Nanobody design against an arginine-bearing loop of Spt5

An arginine, long and positively charged, sits beside a histidine in a surface loop of the target, transcription elongation factor Spt5 from a TACK group archaeon. The binder is a nanobody of 122 residues. Every structure and every statement about binding here comes from computation, and none from measurement.

Target sequence: MSEVTESHLFALRTTGGQEKVVLRQLEAKMRSGELDVQSVLIVDNLKGYVVIEANDPQVMFMATQGLRHVKGQLRGELEFSEIENYLIKKSTVSELAVDGTVEVIGGPFKGMKATITRVDHDKEEATVILLDAPYQLPVTVDANYLKPVAS

Starting nanobody sequence: QVQLQESGGGLVQAGGSLRLSCAVSGSNFRIFDGDWYRQAPGKQRELVASLYNDGSTNYADSVKGRFTITRDNAKNTVYLQMNSLKPEDTAVYYCHADLIYDYDDDYSYDYWGQGTQVTVSS

A model of the two together, with the target as the first chain:
């Protein structure tokens, strides 16, 4: 009688905006046989993470070393229900407008005011020019870290 | 503004050594991942060495055992120690780094240096 193989879900923490690069690195390891995992995926509304499905949790530690843009593996396993909520979540990025003034409420520029120069609805990101810096510094940040400010 | 500045290039005899440095200008950013690339005239840019956030390294086959990539977090600098240099190592060497404001920062930014010439005479 064959043993039932269970799938386990794990997450790698990545730097924001680099999830596809991390996914390509993992796919290359899968093709070379270095990584024995079942699937690797990016969830649109789960920024800064790449999800890995594997039958054997032990492979995660040995196979994910030496990856660019990786902050580490989250401890523990994920339930599919935790990911499912992100698959149906609607973006709030539609409230952001080019030339609008926002406050950054997360990340390294938290507390700074900025002007939006570009909105990417598909990635839920916005490019901003910081108003509080001594020079214009365009940065792309998660739209959820931006709060519109009345002009 | 954040910039990467290479230094340490120059002319050296075959069999000699050079140490390249790549320093980050800007006190609010640190190197998360660092790489060295090189480009010889008429050739495509190629990866020479990588230093990852987890401390591991990777090298092109042509430089293994001769080149060593290291970092100094206090100086926010990545180094490439090049030993037993050969004329085929002649190229412009470019620093590439993924910069992050803090370890828990959500975003990182890729930057390139302007390049430093390394010339190895026979």
């Amino acid at each position: 009688m064959s043993e039932v193989t269970e799938s386990h879900l794990f997450a790698l923490r990545t730097t924001g905006g680099q999830e596809k690069v991390v996914l390509r690195q993992l796919e290359a390891k899968m093709r070379s046989g270095e990584l024995d995992v079942q699937s690797v995926l990016i969830v649109d509304n789960l920024k800064g993470y790449v999800v890995i499905e594997a039958n054997d949790p032990q492979v995660m530690f040995m196979a994910t070393q030496g990856l660019r843009h990786v902050k580490g593996q989250l401890r523990g396993e994920l339930e599919f229900s935790e990911i499912e909520n992100y698959l149906i979540k609607k973006s709030t990025v539609s409230e952001l407008a080019v030339d609008g003034t926002v406050e950054v409420i997360g990340g390294p520029f938290k507390g700074m005011k900025a002007t939006i120069t570009r909105v990417d609805h598909d990635k839920e990101e916005a490019t901003v020019i910081l108003l509080d810096a001594p020079y214009q510094l365009p940065v792309t940040v998660d739209a959820n870290y931006l709060k519109p400010v009345a002009s | 503004q954040v910039q990467l500045q290479e230094s340490g290039g120059g002319l050296v005899q075959a069999g000699g050594s050079l140490r390249l440095s790549c320093a980050v200008s800007g006190s609010n950013f640190r190197i998360f991942d660092g790489d060295w690339y090189r480009q010889a005239p008429g050739k495509q840019r190629e990866l020479v060495a990588s230093l990852y956030n987890d401390g591991s390294t990777n090298y092109a086959d042509s430089v293994k055992g001769r080149f060593t990539i290291t970092r100094d977090n206090a100086k926010n600098t990545v180094y490439l120690q090049m030993n037993s240099l050969k004329p085929e190592d002649t190229a412009v060497y470019y620093c590439h780094a993924d910069l992050i404001y803090d370890y828990d920062d959500d975003y990182s930014y890729d930057y390139w240096g302007q390049g430093t010439q390394v010339t190895v005479s026979s």

Numbering is sequential along each chain, with no antibody scheme applied. In the starting model, target Arg68 forms a salt bridge with binder Asp35 and lies against binder Asp33 and Tyr52. The nanobody's CDR1 and CDR2 loops cover the target from Gly66 to Lys71, while CDR3 also reaches target Thr15 and Gly16. Each candidate carries several changes, all in the nanobody, and is compared with the parent, the best design up to that point.

The first candidate changes serine 50 to phenylalanine, tyrosine 103 to glutamate, serine 108 to asparagine and tyrosine 109 to histidine, and its predicted affinity is lower. In the parent, Tyr103 hydrogen bonds to target Lys71 and Ser108 to target Thr15, while the other two residues only graze the target. The candidate has no reliable pose, so the fate of these bonds is unknown.

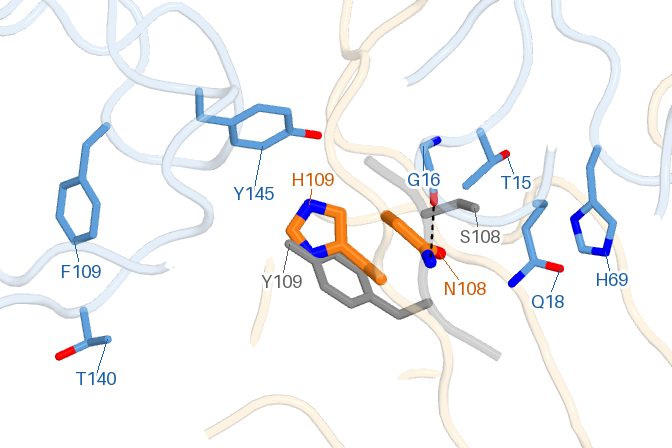
Serine 108 to asparagine and tyrosine 109 to histidine near target Thr15, His69 and Thr140, with old side chains gray, new ones orange and target residues blue. Each close-up shows one of several predicted models, with close polar atoms joined by dashes; only those that persist from model to model count as bonds in the text.

Changing phenylalanine 32 to lysine and tyrosine 107 to aspartate is disfavored by the calculation. Binder Phe32 rests on target Thr15 and His69 through Lys71, and binder Tyr107 on target Gly16 and Thr140 through Asp142. No dependable pose emerges, plausibly because two packing rings give way to charges that are costly to bury.

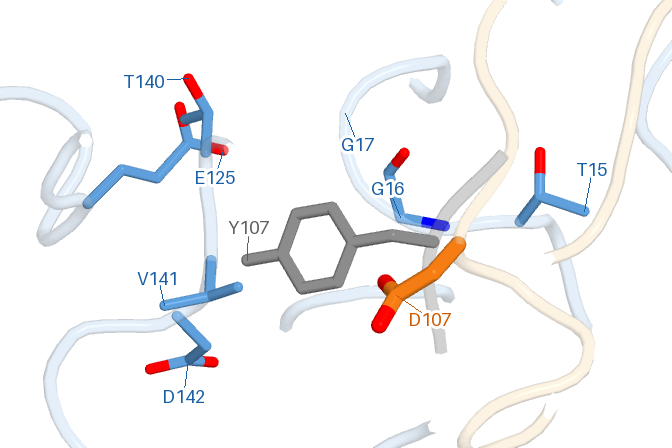
Tyrosine 107 to aspartate, overlaid on the parent's pose, near target Gly16, Thr140 and Asp142.

Phenylalanine 29 to glycine, phenylalanine 32 to tyrosine, serine 50 to asparagine and aspartate 106 to threonine together bring a predicted loss. Binder Asp106 pairs with target Gly16 through the backbone, which threonine could also do, and binder Phe29 has no lasting contact. The binding mode becomes uncertain, and the contacts do not show why.

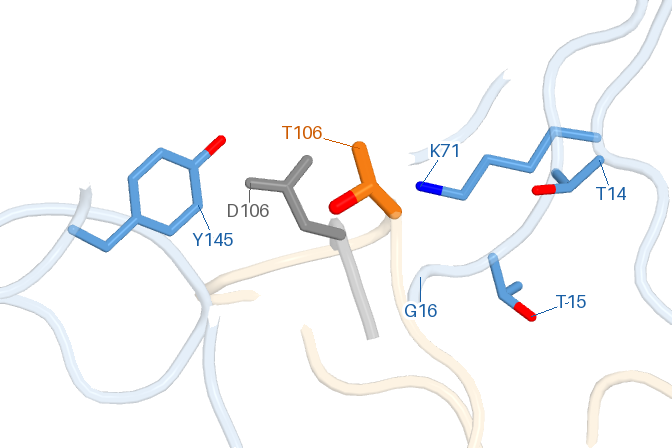
Aspartate 106 to threonine, overlaid on the parent's pose, near target Thr15 and Gly16.

With tyrosine 52 changed to serine and tyrosine 103 to aspartate, predicted affinity decreases. The ring of binder Tyr52 lies along target Gly66, Leu67 and Arg68, a stretch that serine is probably too small to cover. The candidate cannot be placed with confidence.

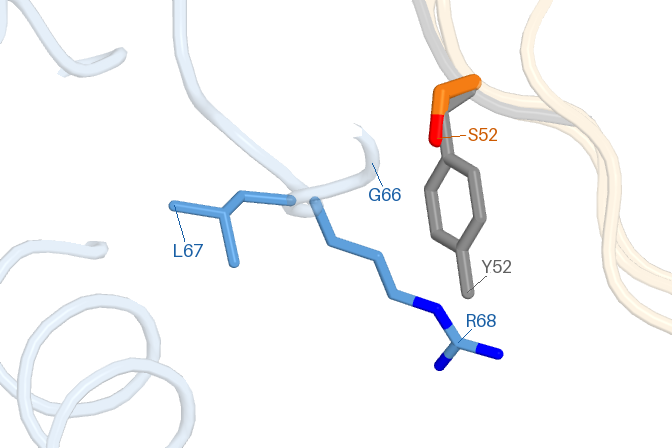
Tyrosine 52 to serine, overlaid on the parent's pose, beside target Gly66, Leu67 and Arg68.

Phenylalanine 32 to aspartate with tyrosine 103 to phenylalanine is predicted to be damaging. The first change puts a charge where a nonpolar ring meets target His69 and Val70, and the second removes a hydroxyl from a residue bonded to target Lys71. The pose is unresolved, and the charge seems the likelier cause.

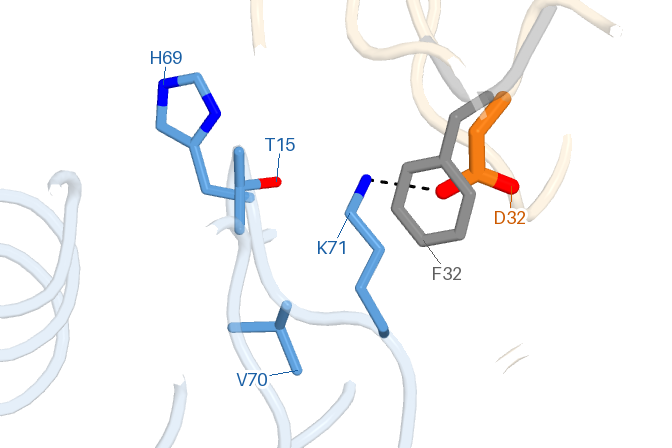
Phenylalanine 32 to aspartate near target Thr15, His69, Val70 and Lys71.

Changing phenylalanine 32 to leucine and tyrosine 103 to serine is favored by the calculation, and this candidate becomes the parent. Binder Leu32 packs only against target His69, binder Ser103 makes no stable contact, and binder Asp98 loses its hydrogen bond to that histidine. However, binder Asn53 gains a bond to the backbone of target Lys71. Removing two bulky rings may let CDR2 settle against the target, although the two changes cannot be credited separately.

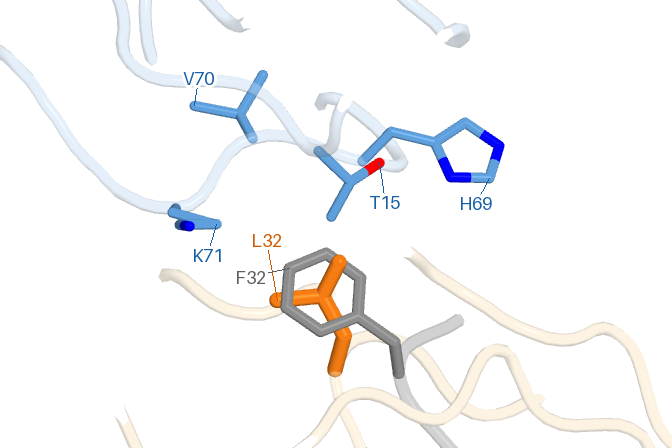
Phenylalanine 32 to leucine near target Thr15, His69, Val70 and Lys71.

Aspartate 105 to proline and serine 108 to aspartate yield a predicted gain, and both are carried forward. Binder Pro105 keeps the backbone hydrogen bond to target Lys71 and may stiffen CDR3. Binder Asp108 retains the serine's contacts with target Thr15 and adds a hydrogen bond to target His69, as a carboxylate can accept bonds from two partners.

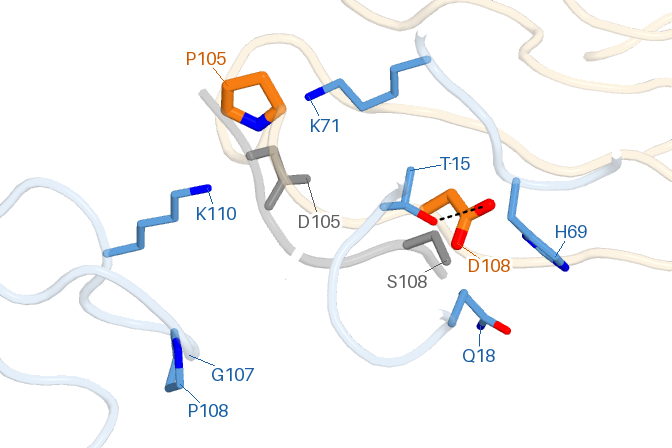
Serine 108 to aspartate and aspartate 105 to proline near target Thr15, His69 and Lys71.

For aspartate 35 to tyrosine, asparagine 53 to glutamate, histidine 96 to valine and aspartate 104 to lysine, predicted affinity is far lower. Tyrosine cannot replace the salt bridge to target Arg68, and glutamate lacks the amide through which binder Asn53 probably bonds to the backbone of target Val70 and Lys71. The other two positions have little or no contact, and no credible pose is found.

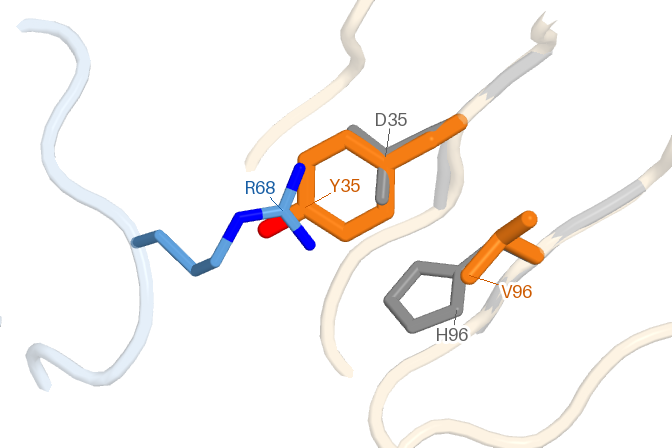
Aspartate 35 to tyrosine and histidine 96 to valine, overlaid on the parent's pose, beside target Arg68.

Serine 50 to glycine, aspartate 54 to isoleucine, aspartate 98 to glutamate and aspartate 108 to lysine are together strongly disfavored by the calculation. In the parent, Asp54 bonds to the backbone of target Gly66, Asp98 now forms a second salt bridge with target Arg68, and Asp108 links target Thr15 and His69. Removing, lengthening and reversing these acidic groups, respectively, may disturb all three contacts, and the pose becomes unreliable.

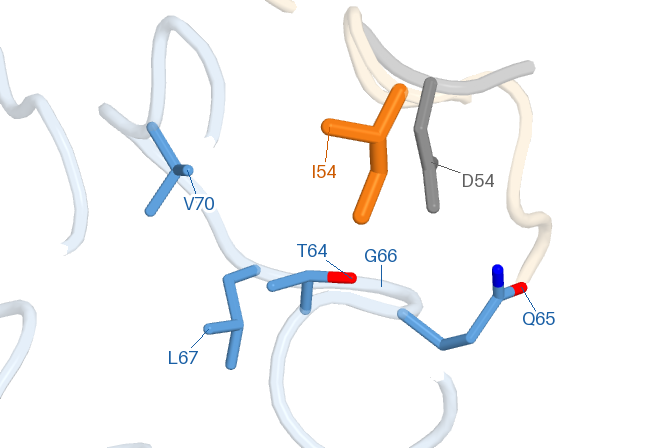
Aspartate 54 to isoleucine, overlaid on the parent's pose, near target Gln65 and Gly66.

Predicted affinity falls when aspartate 98 is changed to glutamine and proline 105 to leucine. Binder Gln98 still meets target Arg68, but a neutral hydrogen bond replaces the salt bridge. The nanobody shifts, Leu105 trades the bond to target Lys71 for packing against target Lys47, and Ile100 leaves target Thr15. New contacts from binder Ser50, Asp54 and Ser103 apparently do not compensate.

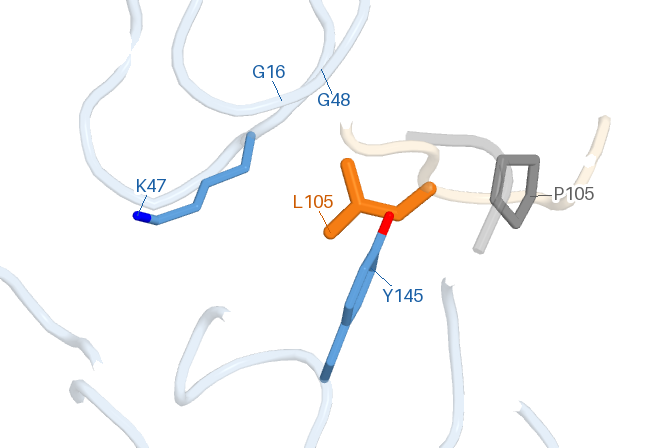
Proline 105 to leucine near target Gly16 and Lys47, with the parent overlaid on the new pose.

The combination of aspartate 33 to threonine, glycine 34 to alanine, aspartate 54 to glutamate and asparagine 58 to lysine is predicted to be advantageous and becomes the parent. Binder Glu54 keeps the bond to target Gly66, and its longer side chain adds packing against target Gln65. Binder Thr33 stays against target Arg68 but gives up a bond to the backbone of target His69. Binder Ala34 and Lys58 make no persistent contact, and no single change can be credited.

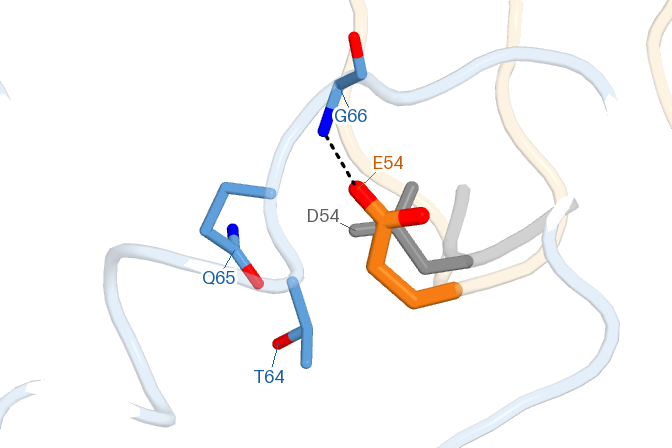
Aspartate 54 to glutamate beside target Thr64, Gln65 and Gly66.

Leucine 32 to serine with glutamate 54 to glutamine causes a large predicted loss. Binder Ser32 no longer reaches target His69 and Lys71, and binder Gln54 loses the bond to target Gly66 and only brushes the loop. Binder Asn53 and Ile100 also let go of target Lys71, which suggests that the changed residues help seat their neighbors.

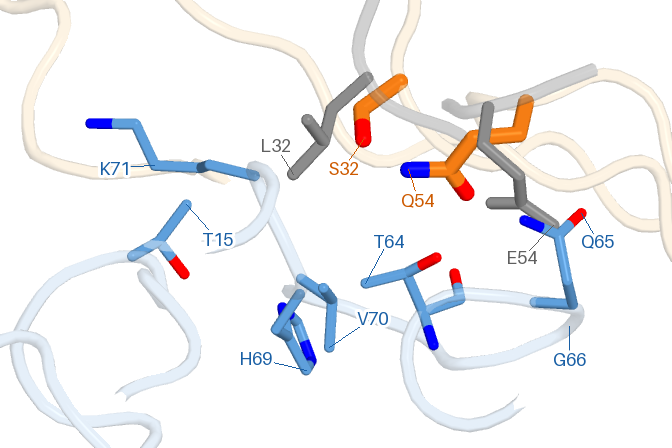
Glutamate 54 to glutamine and leucine 32 to serine near target Gln65, Gly66, His69 and Lys71.

When threonine 33 becomes asparagine and aspartate 98 becomes arginine, predicted affinity decreases sharply. Both positions contact target Arg68 in the parent. Replacing a salt bridge with two like charges probably causes repulsion, and the calculation settles on no clear pose.

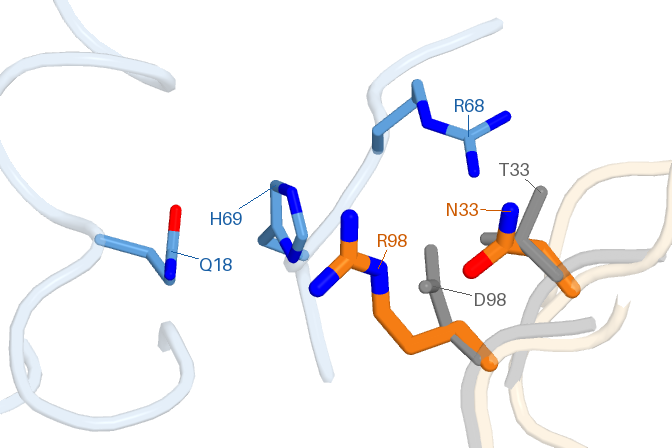
Aspartate 98 to arginine and threonine 33 to asparagine, overlaid on the parent's pose, near target Arg68 and His69.

Tyrosine 52 to isoleucine with glutamate 54 to aspartate is predicted to be highly damaging. Binder Ile52 touches target Gly66 but not Leu67 or Arg68, and binder Asp54 keeps its hydrogen bond but leaves target Gln65. Binder Lys58 replaces Ser56 in bonding to target Gly66, while binder Leu32 and Asn53 lose target Lys71. Since earlier parents carry Asp54, the missing ring is the more likely cause.

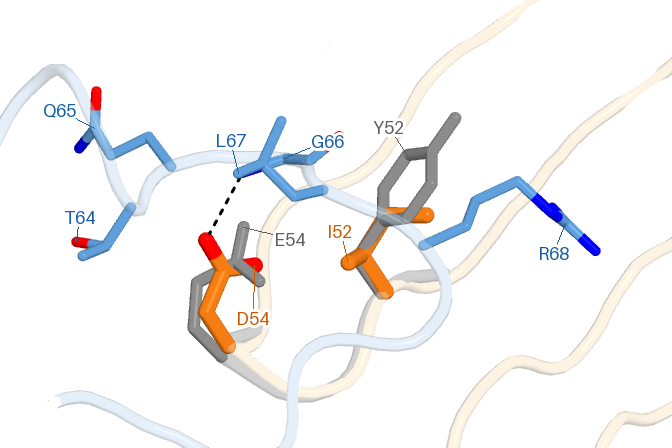
Tyrosine 52 to isoleucine and glutamate 54 to aspartate along target Gln65 to Arg68, with the parent overlaid on the new pose.

Changing leucine 32 to isoleucine, tyrosine 52 to aspartate, asparagine 53 to tyrosine and proline 105 to tyrosine gives a much lower predicted affinity. Besides removing the ring from the target's arginine loop, this alters three residues that contact target Lys71. Crowding by the new tyrosines is possible, but there is no trustworthy pose to confirm it.

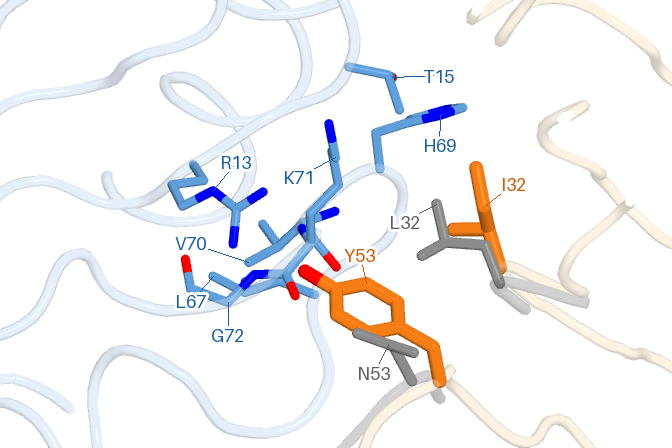
Asparagine 53 to tyrosine and leucine 32 to isoleucine, overlaid on the parent's pose, near target His69, Val70 and Lys71.

A large predicted loss follows from threonine 33 to asparagine and tyrosine 52 to threonine. Both parent residues lie against target Arg68, and the candidate has no well-defined pose. Threonine, like the other replacements at position 52, probably offers too little flat surface.

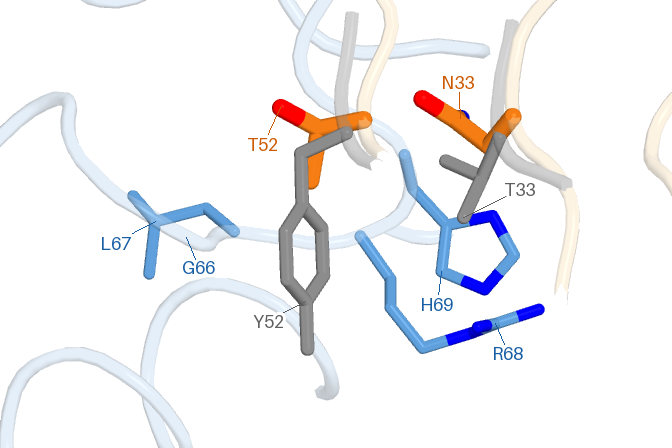
Tyrosine 52 to threonine and threonine 33 to asparagine, overlaid on the parent's pose, along target Gly66 to His69.

The calculation strongly disfavors leucine 32 to alanine, threonine 33 to serine, aspartate 35 to arginine and aspartate 108 to serine. Three side chains that meet target Arg68 or His69 shrink, and a positive charge replaces one of the arginine's acidic partners. Lost packing and repulsion could each explain why the binding mode is left undetermined.

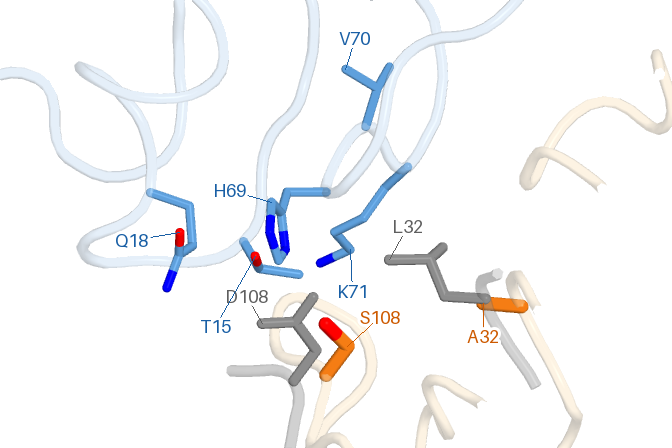
Aspartate 108 to serine and leucine 32 to alanine, overlaid on the parent's pose, near target Thr15, His69 and Lys71.

With serine 50 changed to tyrosine and aspartate 98 to isoleucine, predicted affinity drops steeply. Isoleucine cannot form the salt bridge to target Arg68, and tyrosine adds bulk where serine only skims that residue. No convincing pose remains.

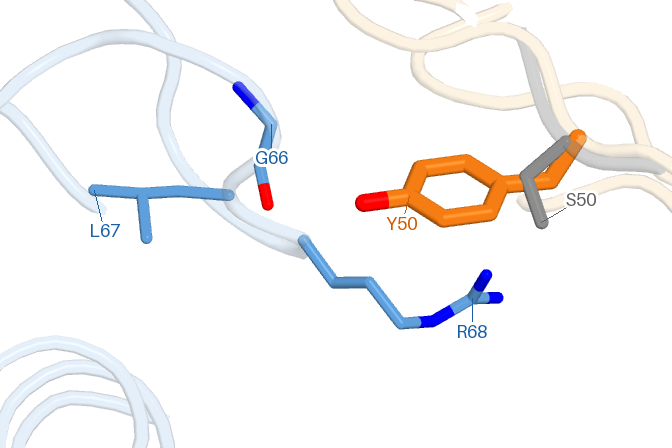
Serine 50 to tyrosine, overlaid on the parent's pose, near target Gly66, Leu67 and Arg68.

The best design overall carries Leu32, Thr33, Ala34, Glu54, Lys58, Ser103, Pro105 and Asp108. Its predicted affinity is far higher than that of the starting nanobody, and its interface is modelled with confidence.

Final nanobody sequence: QVQLQESGGGLVQAGGSLRLSCAVSGSNFRILTADWYRQAPGKQRELVASLYNEGSTKYADSVKGRFTITRDNAKNTVYLQMNSLKPEDTAVYYCHADLIYDSDPDYDYDYWGQGTQVTVSS

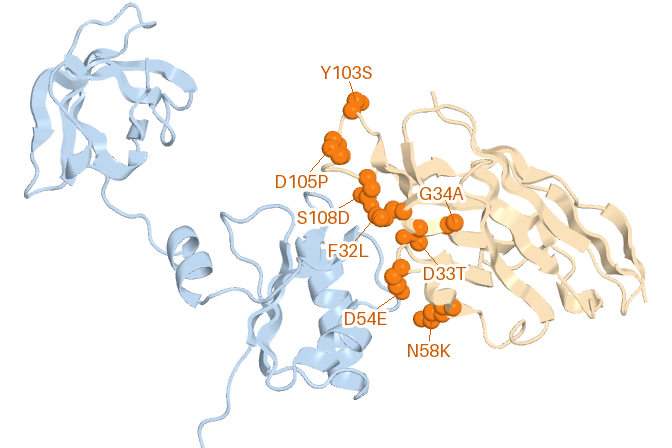
The final complex, with the target pale blue, the nanobody pale orange and the side chains that differ from the start as orange spheres.

The predictions favor a binder that surrounds target Arg68 with aspartates at positions 35 and 98, a threonine at 33 and a broad aromatic ring at 52. They also favor a medium nonpolar side chain, leucine, at binder position 32 against target His69 and Lys71, with Ile100 packing on target Thr15 and Lys71. Polar groups complete the site: binder Asn53, Glu54 and Ser56 bond to the target's exposed loop backbone, and binder Asp108 links target Thr15 and His69. In CDR3, the backbones of Pro105 and Asp106 hold target Lys71 and Gly16, and Tyr107 covers that glycine and bonds to target Lys47.

Because the changes come in groups, the role of each position is an inference. On that basis, the predictions argue against positive charge or the loss of an acid beside target Arg68. In the binder, they also disfavor a nonaromatic residue at 52, a charged or very small one at 32, and added bulk at 50, 53 or 105.